# Minibinder design against a Variovorax paradoxus DUF6228 protein

The target is a DUF6228 family protein from the bacterium Variovorax paradoxus, and the sequence used here may be a single domain of it. Its binding site is built mostly of loops, with exposed leucines set among charged side chains.

Target sequence: MGEFVVTSEREAKLRFHSRRYQRQGSLVSYDVTLEGHRFSATARVGNSELGTSPVVLFNQMVAEPSGWEGEKSWAALDGEMSMAATTDSLGHVNLEVNLDPRDGPPEWYVRLTMVLEVGSLEQLAAKAGAFFGQQEVRP

Starting design, a 75-residue helical minibinder: DPLIEEIIRYLEIARREYRRRPSRYVELLIEALEEAVEEYNELSRSGRMTRKPRDRLEYKFEVLKKNVEEVLRND

Folding the sequences together gives this model.
């Protein structure tokens, strides 16, 4: 499984891809690409052992399928990516994705809001778990 | 500034724990806290300790602080 893709109904895409591993097989970093109408941005996101992966956010959302008050969120330890999720009464999840890369000038920021169906969250969480839980077997 | 004082305090706590009971996890915590100090100093020296970089550093520190506290609780 080479990538994990979250797609909204308006064809916006959030892609997690290009996993990088250290010598003993633990995930060190990955790339995240946000794609929209005539727009594409890619940032490298660290996978710190001291932090968490996006899987925690998807699992939190799946745990409350009838919705929640306020915002559920996740951020990379160094802040180069964050996500925030809110719900509405129609069974939608509004996922705000922020990319704020730390790898130096020029500085840029991207914010994109995607709409997801609550009914898709279990599959998304399973795919996220597969992507972030996979260890590389070295040749 | 209370932020840098707290970061340094937790760095010293982690270093003391490493001397008492070395572990890879505590070594990683020390390295991350050292990076946080370096980031603070660079932002301060450059005059770029504005709202967004400060918020990111505070978030990183809150995560590291909880990790240090959990190590101490499990000792």
């Amino acid at each position: 499984m080479g990538e994990f893709v979250v797609t909204s109904e308006r064809e916006a895409k959030l892609r997690f891809h290009s996993r990088r591993y250290q010598r003993q097989g633990s995930l060190v970093s990955y790339d995240v690409t946000l794609e929209g109408h005539r727009f594409s941005a890619t940032a490298r996101v660290g996978n710190s052992e001291l932090g968490t992966s996006p899987v925690v956010l998807f699992n939190q959302m799946v745990a409350e399928p009838s919705g929640w008050e306020g915002e559920k969120s996740w951020a990379a330890l160094d802040g180069e990516m964050s996500m925030a999720a809110t719900t509405d009464s129609l069974g939608h999840v509004n996922l705000e994705v922020n990319l704020d890369p730390r790898d130096g000038p020029p500085e840029w920021y991207v914010r994109l809001t995607m709409v997801l169906e609550v009914g898709s969250l279990e599959q998304l969480a399973a795919k996220a778990g597969a992507f972030f839980g996979q260890q590389e077997v070295r040749p | 500034d209370p932020l840098i004082e707290e970061i340094i305090r937790y760095l010293e706590i982690a270093r003391r724990e490493y001397r008492r009971r070395p572990s890879r996890y505590v070594e990683l915590l020390i390295e991350a806290l050292e990076e946080a100090v370096e980031e603070y100093n660079e932002l301060s020296r450059s005059g770029r300790m504005t709202r967004k970089p400060r918020d990111r550093l505070e978030y990183k520190f809150e995560v590291l602080k909880k990790n240090v506290e959990e190590v101490l609780r499990n000792d």

All structures and binding effects described here come from computation, not experiment.

The starting design meets the target through its second and third helices. Binder residues Tyr25, Leu28, Leu29 and Leu64 gather around target Leu50, whose backbone hydrogen-bonds to binder Asn67. Binder Lys60 and Val63 rest against target Leu77, and binder Tyr59 against target Ala75. Salt bridges link binder Arg24 to target Glu49, Glu39 to Arg102, Lys60 to Asp78, and both Lys52 and Arg56 to Asp100.

Each variant is made from, and compared with, the parent sequence, meaning the best design at that point. All edits are to the binder.

## Arg48 to Lys and Leu64 to Phe

Assessed with Arg48 to Lys and Leu64 to Phe, the binder is predicted to underperform the parent sequence. Position 48, in a loop, has no stable contact with the target as either residue. In helix 3, Phe64 reaches target Leu77 as well as Leu50, but binder Leu28 loses touch with target Leu50, and binder Arg56 with target Gly79. The larger ring may push its neighbors out of place, though the two edits cannot be judged separately. Neither is kept.

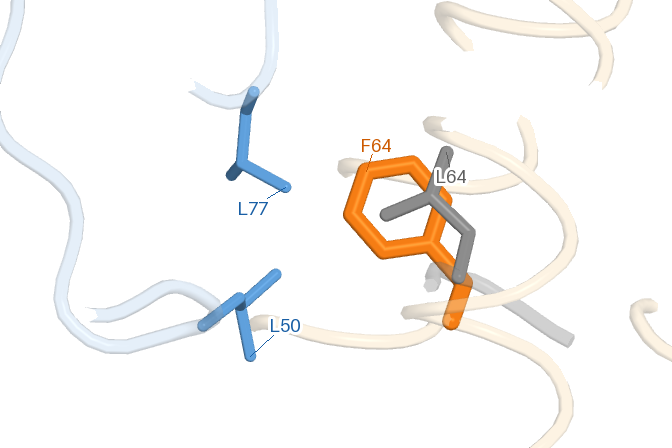
Leu64 to Phe beside target Leu50 and Leu77, with the old side chain in gray, the new one in orange and target residues in blue. Only one of the repeated predictions is pictured each time, with dashes for its possible hydrogen bonds; only those that persist from model to model count as bonds in the text.

## Lys60 to Val and Val63 to Met

Should Lys60 to Val and Val63 to Met be adopted, the target is expected to be held far more weakly. In the parent sequence, both helix 3 residues lie against target Leu77, and Lys60 also pairs with target Asp78. Valine cannot make that salt bridge, and methionine needs more room than the valine it replaces. The variant has no reliably modelled binding position, so either edit could be responsible, and both are dropped.

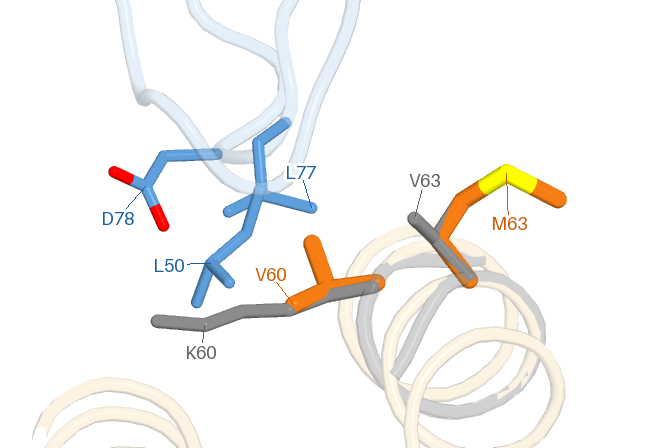
Lys60 to Val and Val63 to Met, overlaid on the earlier design's pose, with target Leu50, Leu77 and Asp78.

## Leu29 to Ile

With Leu29 to Ile, predicted affinity for the target increases. Both side chains press against target Leu50 from helix 2, and binder Lys52 actually loses its salt bridge to target Asp100, so the contacts do not explain the gain. Isoleucine branches closer to the backbone and may simply fit Leu50 better. This variant becomes the parent sequence.

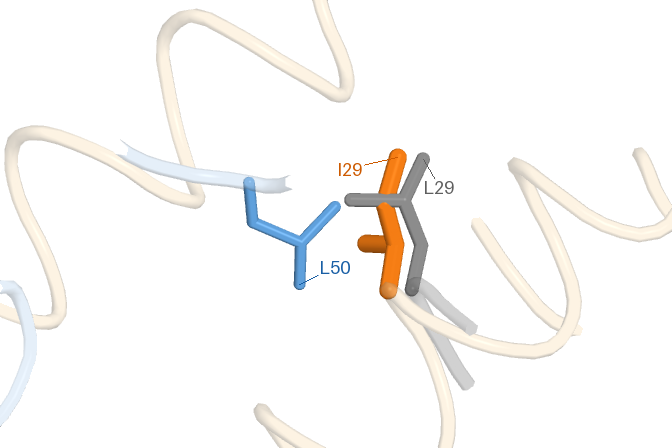
Leu29 to Ile next to target Leu50.

## Lys52 to Arg

Computed binding places Lys52 to Arg level with the parent sequence. Lys52, early in helix 3, now only grazes target Asp100 and Tyr109. Arginine, longer and with a flat charged tip, forms a salt bridge with the first and lies against the second. These added contacts bring no clear benefit here, and Lys52 stays.

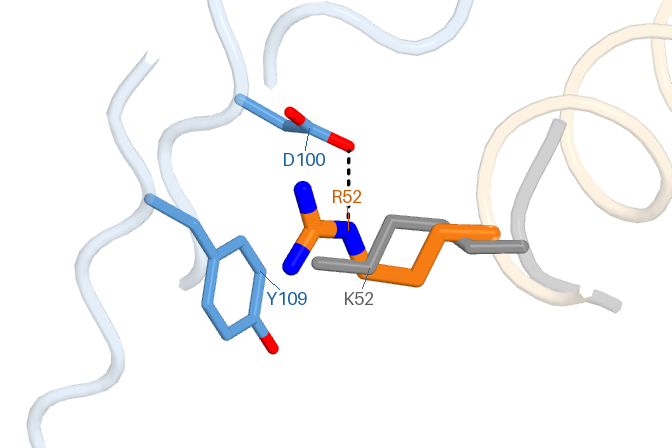
Lys52 to Arg with target Asp100 and Tyr109.

## Val63 to Gln

The Val63 to Gln variant's modelled binding falls short of the parent sequence. Glutamine still touches target Leu77 from helix 3, but it brings a polar amide to a hydrocarbon surface that offers it no hydrogen bond. A compact, nonpolar side chain probably suits this spot better, and Val63 is retained.

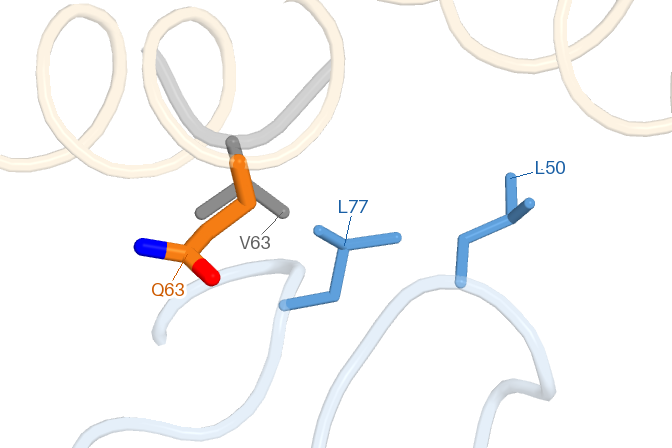
Val63 to Gln near target Leu50 and Leu77.

## Asn67 to Leu

If the binder undergoes Asn67 to Leu, its complex with the target is predicted to form less readily. Asn67, late in helix 3, hydrogen-bonds to the backbone of target Leu50. Leucine trades that bond for nonpolar contact with the same residue, while binder Leu64 loses its own contact with Leu50. The backbone bond appears to be worth more than the new packing, so the edit is discarded.

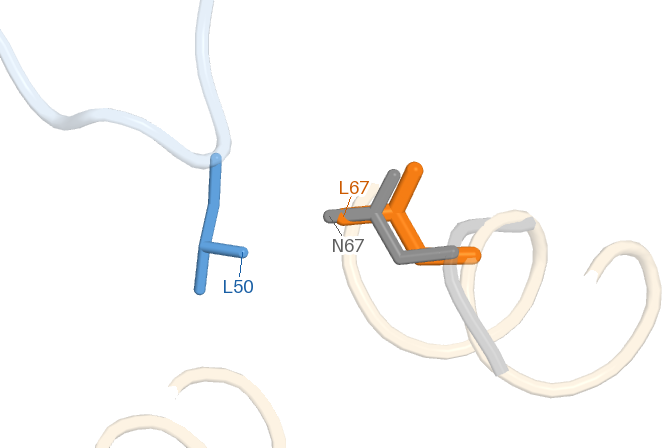
Asn67 to Leu beside target Leu50.

## Glu39 to Asp and Lys60 to Tyr

Assessed with Glu39 to Asp and Lys60 to Tyr, the binder falls far behind the parent sequence in predicted binding. Both original residues make salt bridges, Glu39 from helix 2 to target Arg102 and Lys60 to target Asp78. Aspartate keeps the charge but shortens the reach, while tyrosine replaces a charge with a bulky ring. No dependable bound arrangement emerges, and the loss cannot be assigned to one edit. Neither is carried forward.

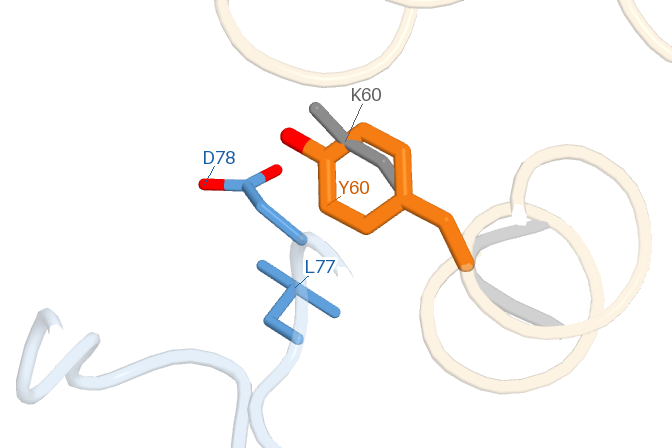
Lys60 to Tyr, overlaid on the earlier design's pose, with target Leu77 and Asp78.

## Lys60 to Gly and Asn67 to His

Should Lys60 to Gly and Asn67 to His be adopted, the predicted hold on the target is far weaker. Glycine leaves no side chain to meet target Leu77 and Asp78, and it tends to loosen helices. Histidine can in principle hydrogen-bond to the target Leu50 backbone as Asn67 does, but the complex is too uncertain to show whether it does. The parent sequence stands. Position 60 is the common thread among the variants that lose a defined pose, though each carries a second edit.

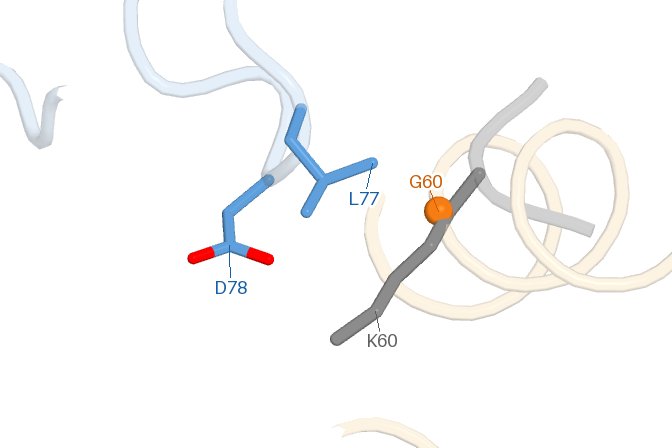
Lys60 to Gly with target Leu77 and Asp78.

## Leu28 to Trp

The Leu28 to Trp variant's computed affinity for the target decreases sharply. Tryptophan touches target Glu49 and Leu50 from helix 2 just as leucine does, so the contacts alone do not account for the drop. The large, rigid indole may be too much for the cluster of side chains around Leu50. Leu28 stays.

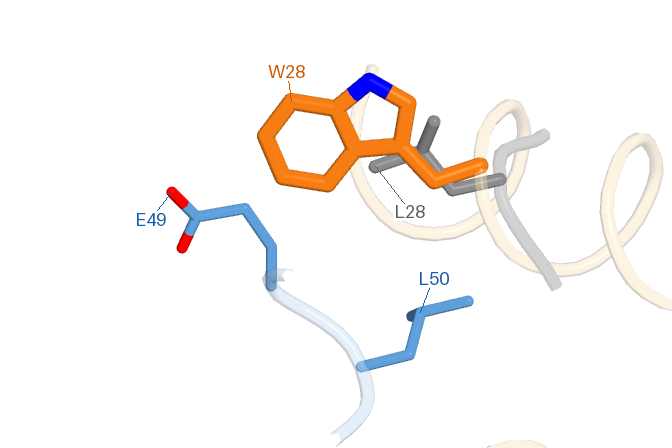
Leu28 to Trp against target Glu49 and Leu50.

## Ala32 to Ile

Modelling of Ala32 to Ile against the target places it far below the parent sequence. Ala32, in helix 2, only brushes target Leu50, whereas isoleucine reaches both Leu50 and Leu77. Binder Asn67 gains packing against Leu50 and binder Lys52 regains its salt bridge to target Asp100, but binder Leu64 parts from Leu50. The likely reading is that alanine leaves space the target's leucines need, and that filling it disturbs the fit despite the new contacts. The edit is not kept.

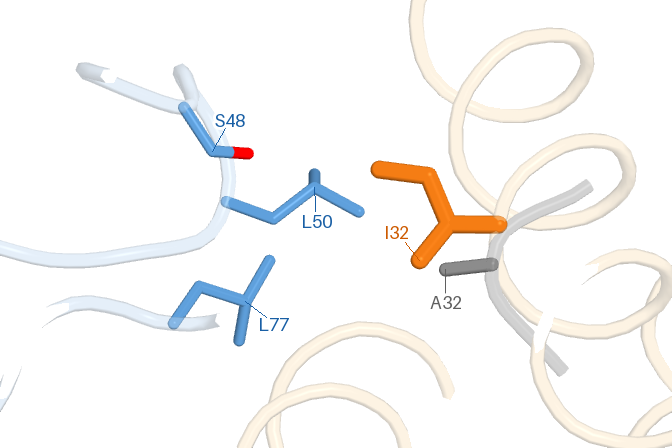
Ala32 to Ile among target Ser48, Leu50 and Leu77.

## Lys52 to Arg and Asn67 to His

With Lys52 to Arg and Asn67 to His, predicted binding outperforms the parent sequence. Arg52 again pairs with target Asp100 and lies against Tyr109. His67 preserves the hydrogen bond to the target Leu50 backbone and adds packing against that residue, combining what asparagine and leucine each offered.

Elsewhere, binder Arg48 gains a salt bridge to target Glu107, and binder Arg56 and Lys60 settle against target Asp100 and Asp78, respectively. Binder Tyr59 loses a hydrogen bond to the target Ala75 backbone. Since Arg52 alone makes little difference, His67 probably contributes, either by itself or together with Arg52. Both edits enter the parent sequence.

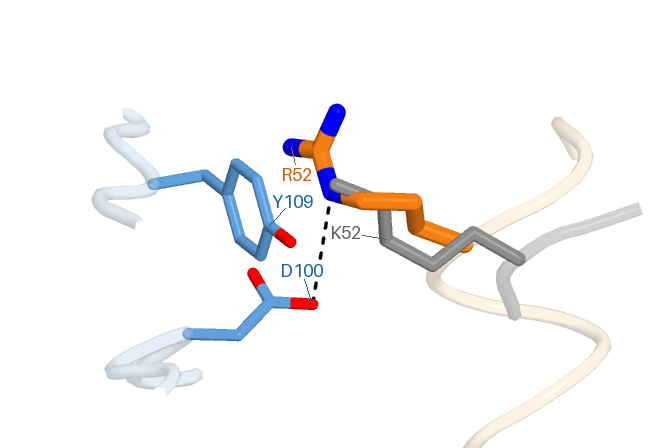
Lys52 to Arg with target Asp100 and Tyr109.

## Lys60 to Gly

If the binder undergoes Lys60 to Gly alone, the complex is expected to form far less readily. Lys60 lays its hydrocarbon stem against target Leu77 and pairs its charged tip with target Asp78. Without it, the binder has no well-defined place on the target. Glycine's flexibility may add to the damage, but the variants with valine and tyrosine here fare similarly, which suggests that the lysine's own contacts matter. Lys60 is retained.

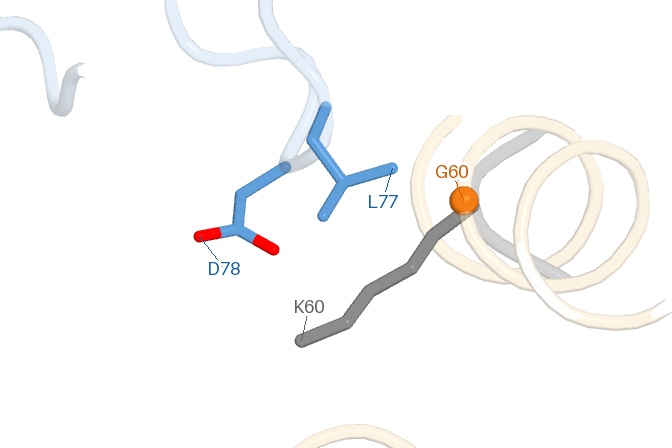
Lys60 to Gly beside target Leu77 and Asp78.

## Pro53 to Lys

Assessed with Pro53 to Lys, the binder is predicted to outperform the parent sequence. Pro53, near the start of helix 3, makes no lasting contact with the target, while lysine reaches target Glu107 in a salt bridge. Binder Arg52 also gains packing against target Asp100, and binder Arg56 a hydrogen bond to its backbone. The added positive charge suits this acidic patch, and removing proline may also let the helix sit closer. The edit is carried forward.

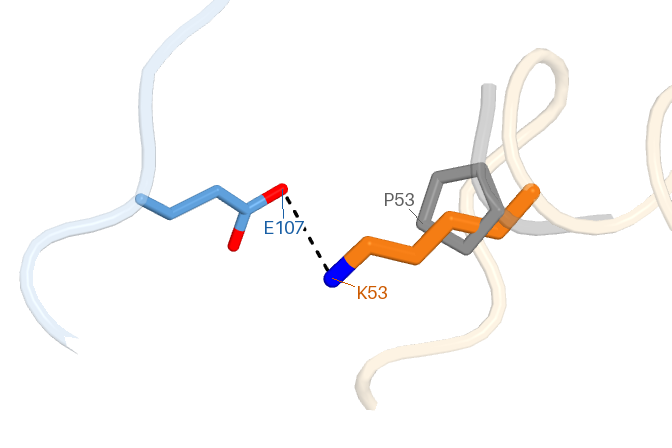
Pro53 to Lys with target Glu107.

## Tyr59 to Phe

Should Tyr59 to Phe be adopted, the target is predicted to be held about as tightly. Either ring rests on target Ala75 from helix 3. The hydrogen bond from Tyr59 to that residue's backbone is already absent in the parent sequence, which may be why the hydroxyl is dispensable. Tyr59 stays.

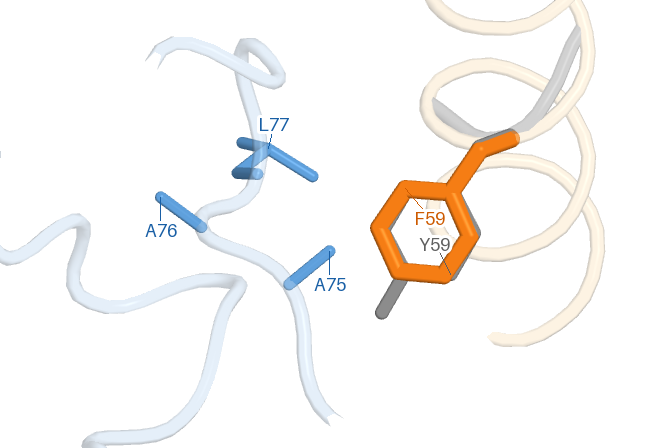
Tyr59 to Phe near target Ala75, Ala76 and Leu77.

## Ser44 to Thr

The Ser44 to Thr variant's predicted affinity is essentially maintained. Neither side chain at this helix 2 position engages the target, so the extra methyl group has little to act on. The parent sequence is unchanged.

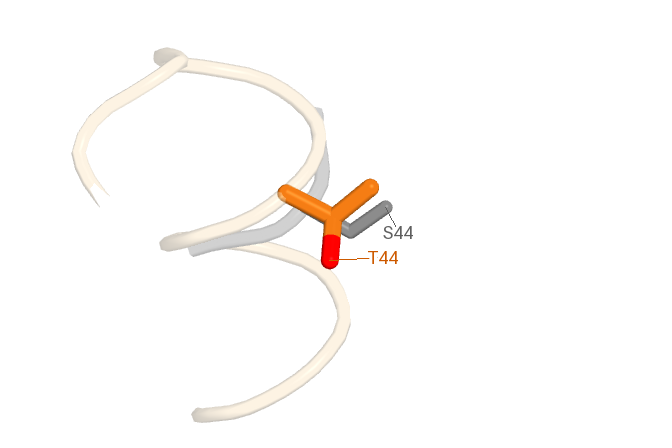
Ser44 to Thr, with no target residue near enough to be drawn.

## Glu35 to Asp and Arg51 to Pro

Computed binding puts Glu35 to Asp with Arg51 to Pro roughly level with the parent sequence. Glu35, in helix 2, sits near the like-charged target Asp78. Aspartate keeps that unfavorable neighbor but adds a salt bridge to target Arg102, which in turn now lies close to the positive binder Lys60. These effects may cancel. Position 51, at the start of helix 3, stays clear of the target as either residue. Neither edit is adopted.

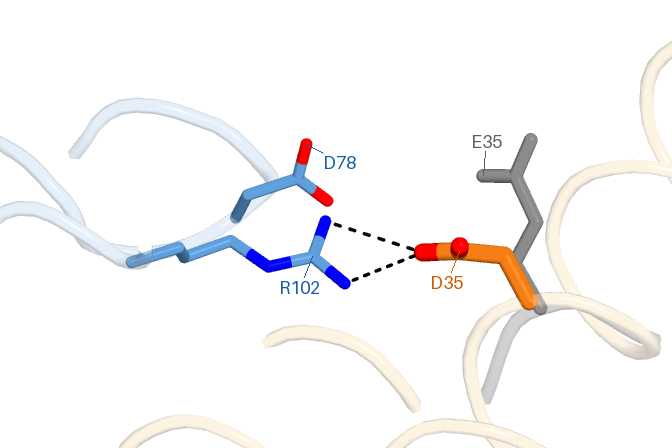
Glu35 to Asp with target Asp78 and Arg102.

## The resulting design

The best design carries Leu29 to Ile, Lys52 to Arg, Pro53 to Lys and Asn67 to His. It is predicted to bind far better than the starting design, and its interface is modelled with confidence.

Final sequence: DPLIEEIIRYLEIARREYRRRPSRYVELIIEALEEAVEEYNELSRSGRMTRRKRDRLEYKFEVLKKHVEEVLRND

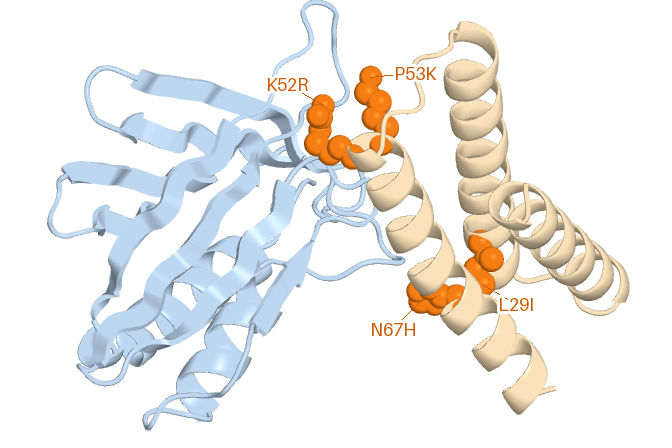
The whole final complex, with the target in pale blue, the binder in pale orange and side chains that differ from the start as orange spheres.

## What this target wants from a binder

The predictions favor a close but uncrowded nonpolar fit around target Leu50 and Leu77. Binder Tyr25, Leu28, Ile29 and Val63 supply it, with a small alanine at 32. Extra bulk at 28 or 32, and possibly at 64, is best avoided, as is a polar amide at 63. Position 67 does best with a side chain that can hydrogen-bond to the target Leu50 backbone, such as histidine, which also packs there. At 59, either tyrosine or phenylalanine serves against target Ala75.

The predictions also favor positive charge along helix 3, facing the target's acidic loops. Lys60 is the residue to protect, since it meets both target Leu77 and Asp78 and every variant lacking it loses a defined pose. Binder Arg52 and Arg56 hold target Asp100, while Lys53 and the loop residue Arg48 pair with target Glu107. Salt bridges from binder Arg24 to target Glu49 and from binder Glu39 to target Arg102 complete the interface, though neither is tested alone. Added contacts are not enough in themselves, particularly where they come at the expense of the existing fit around Leu50.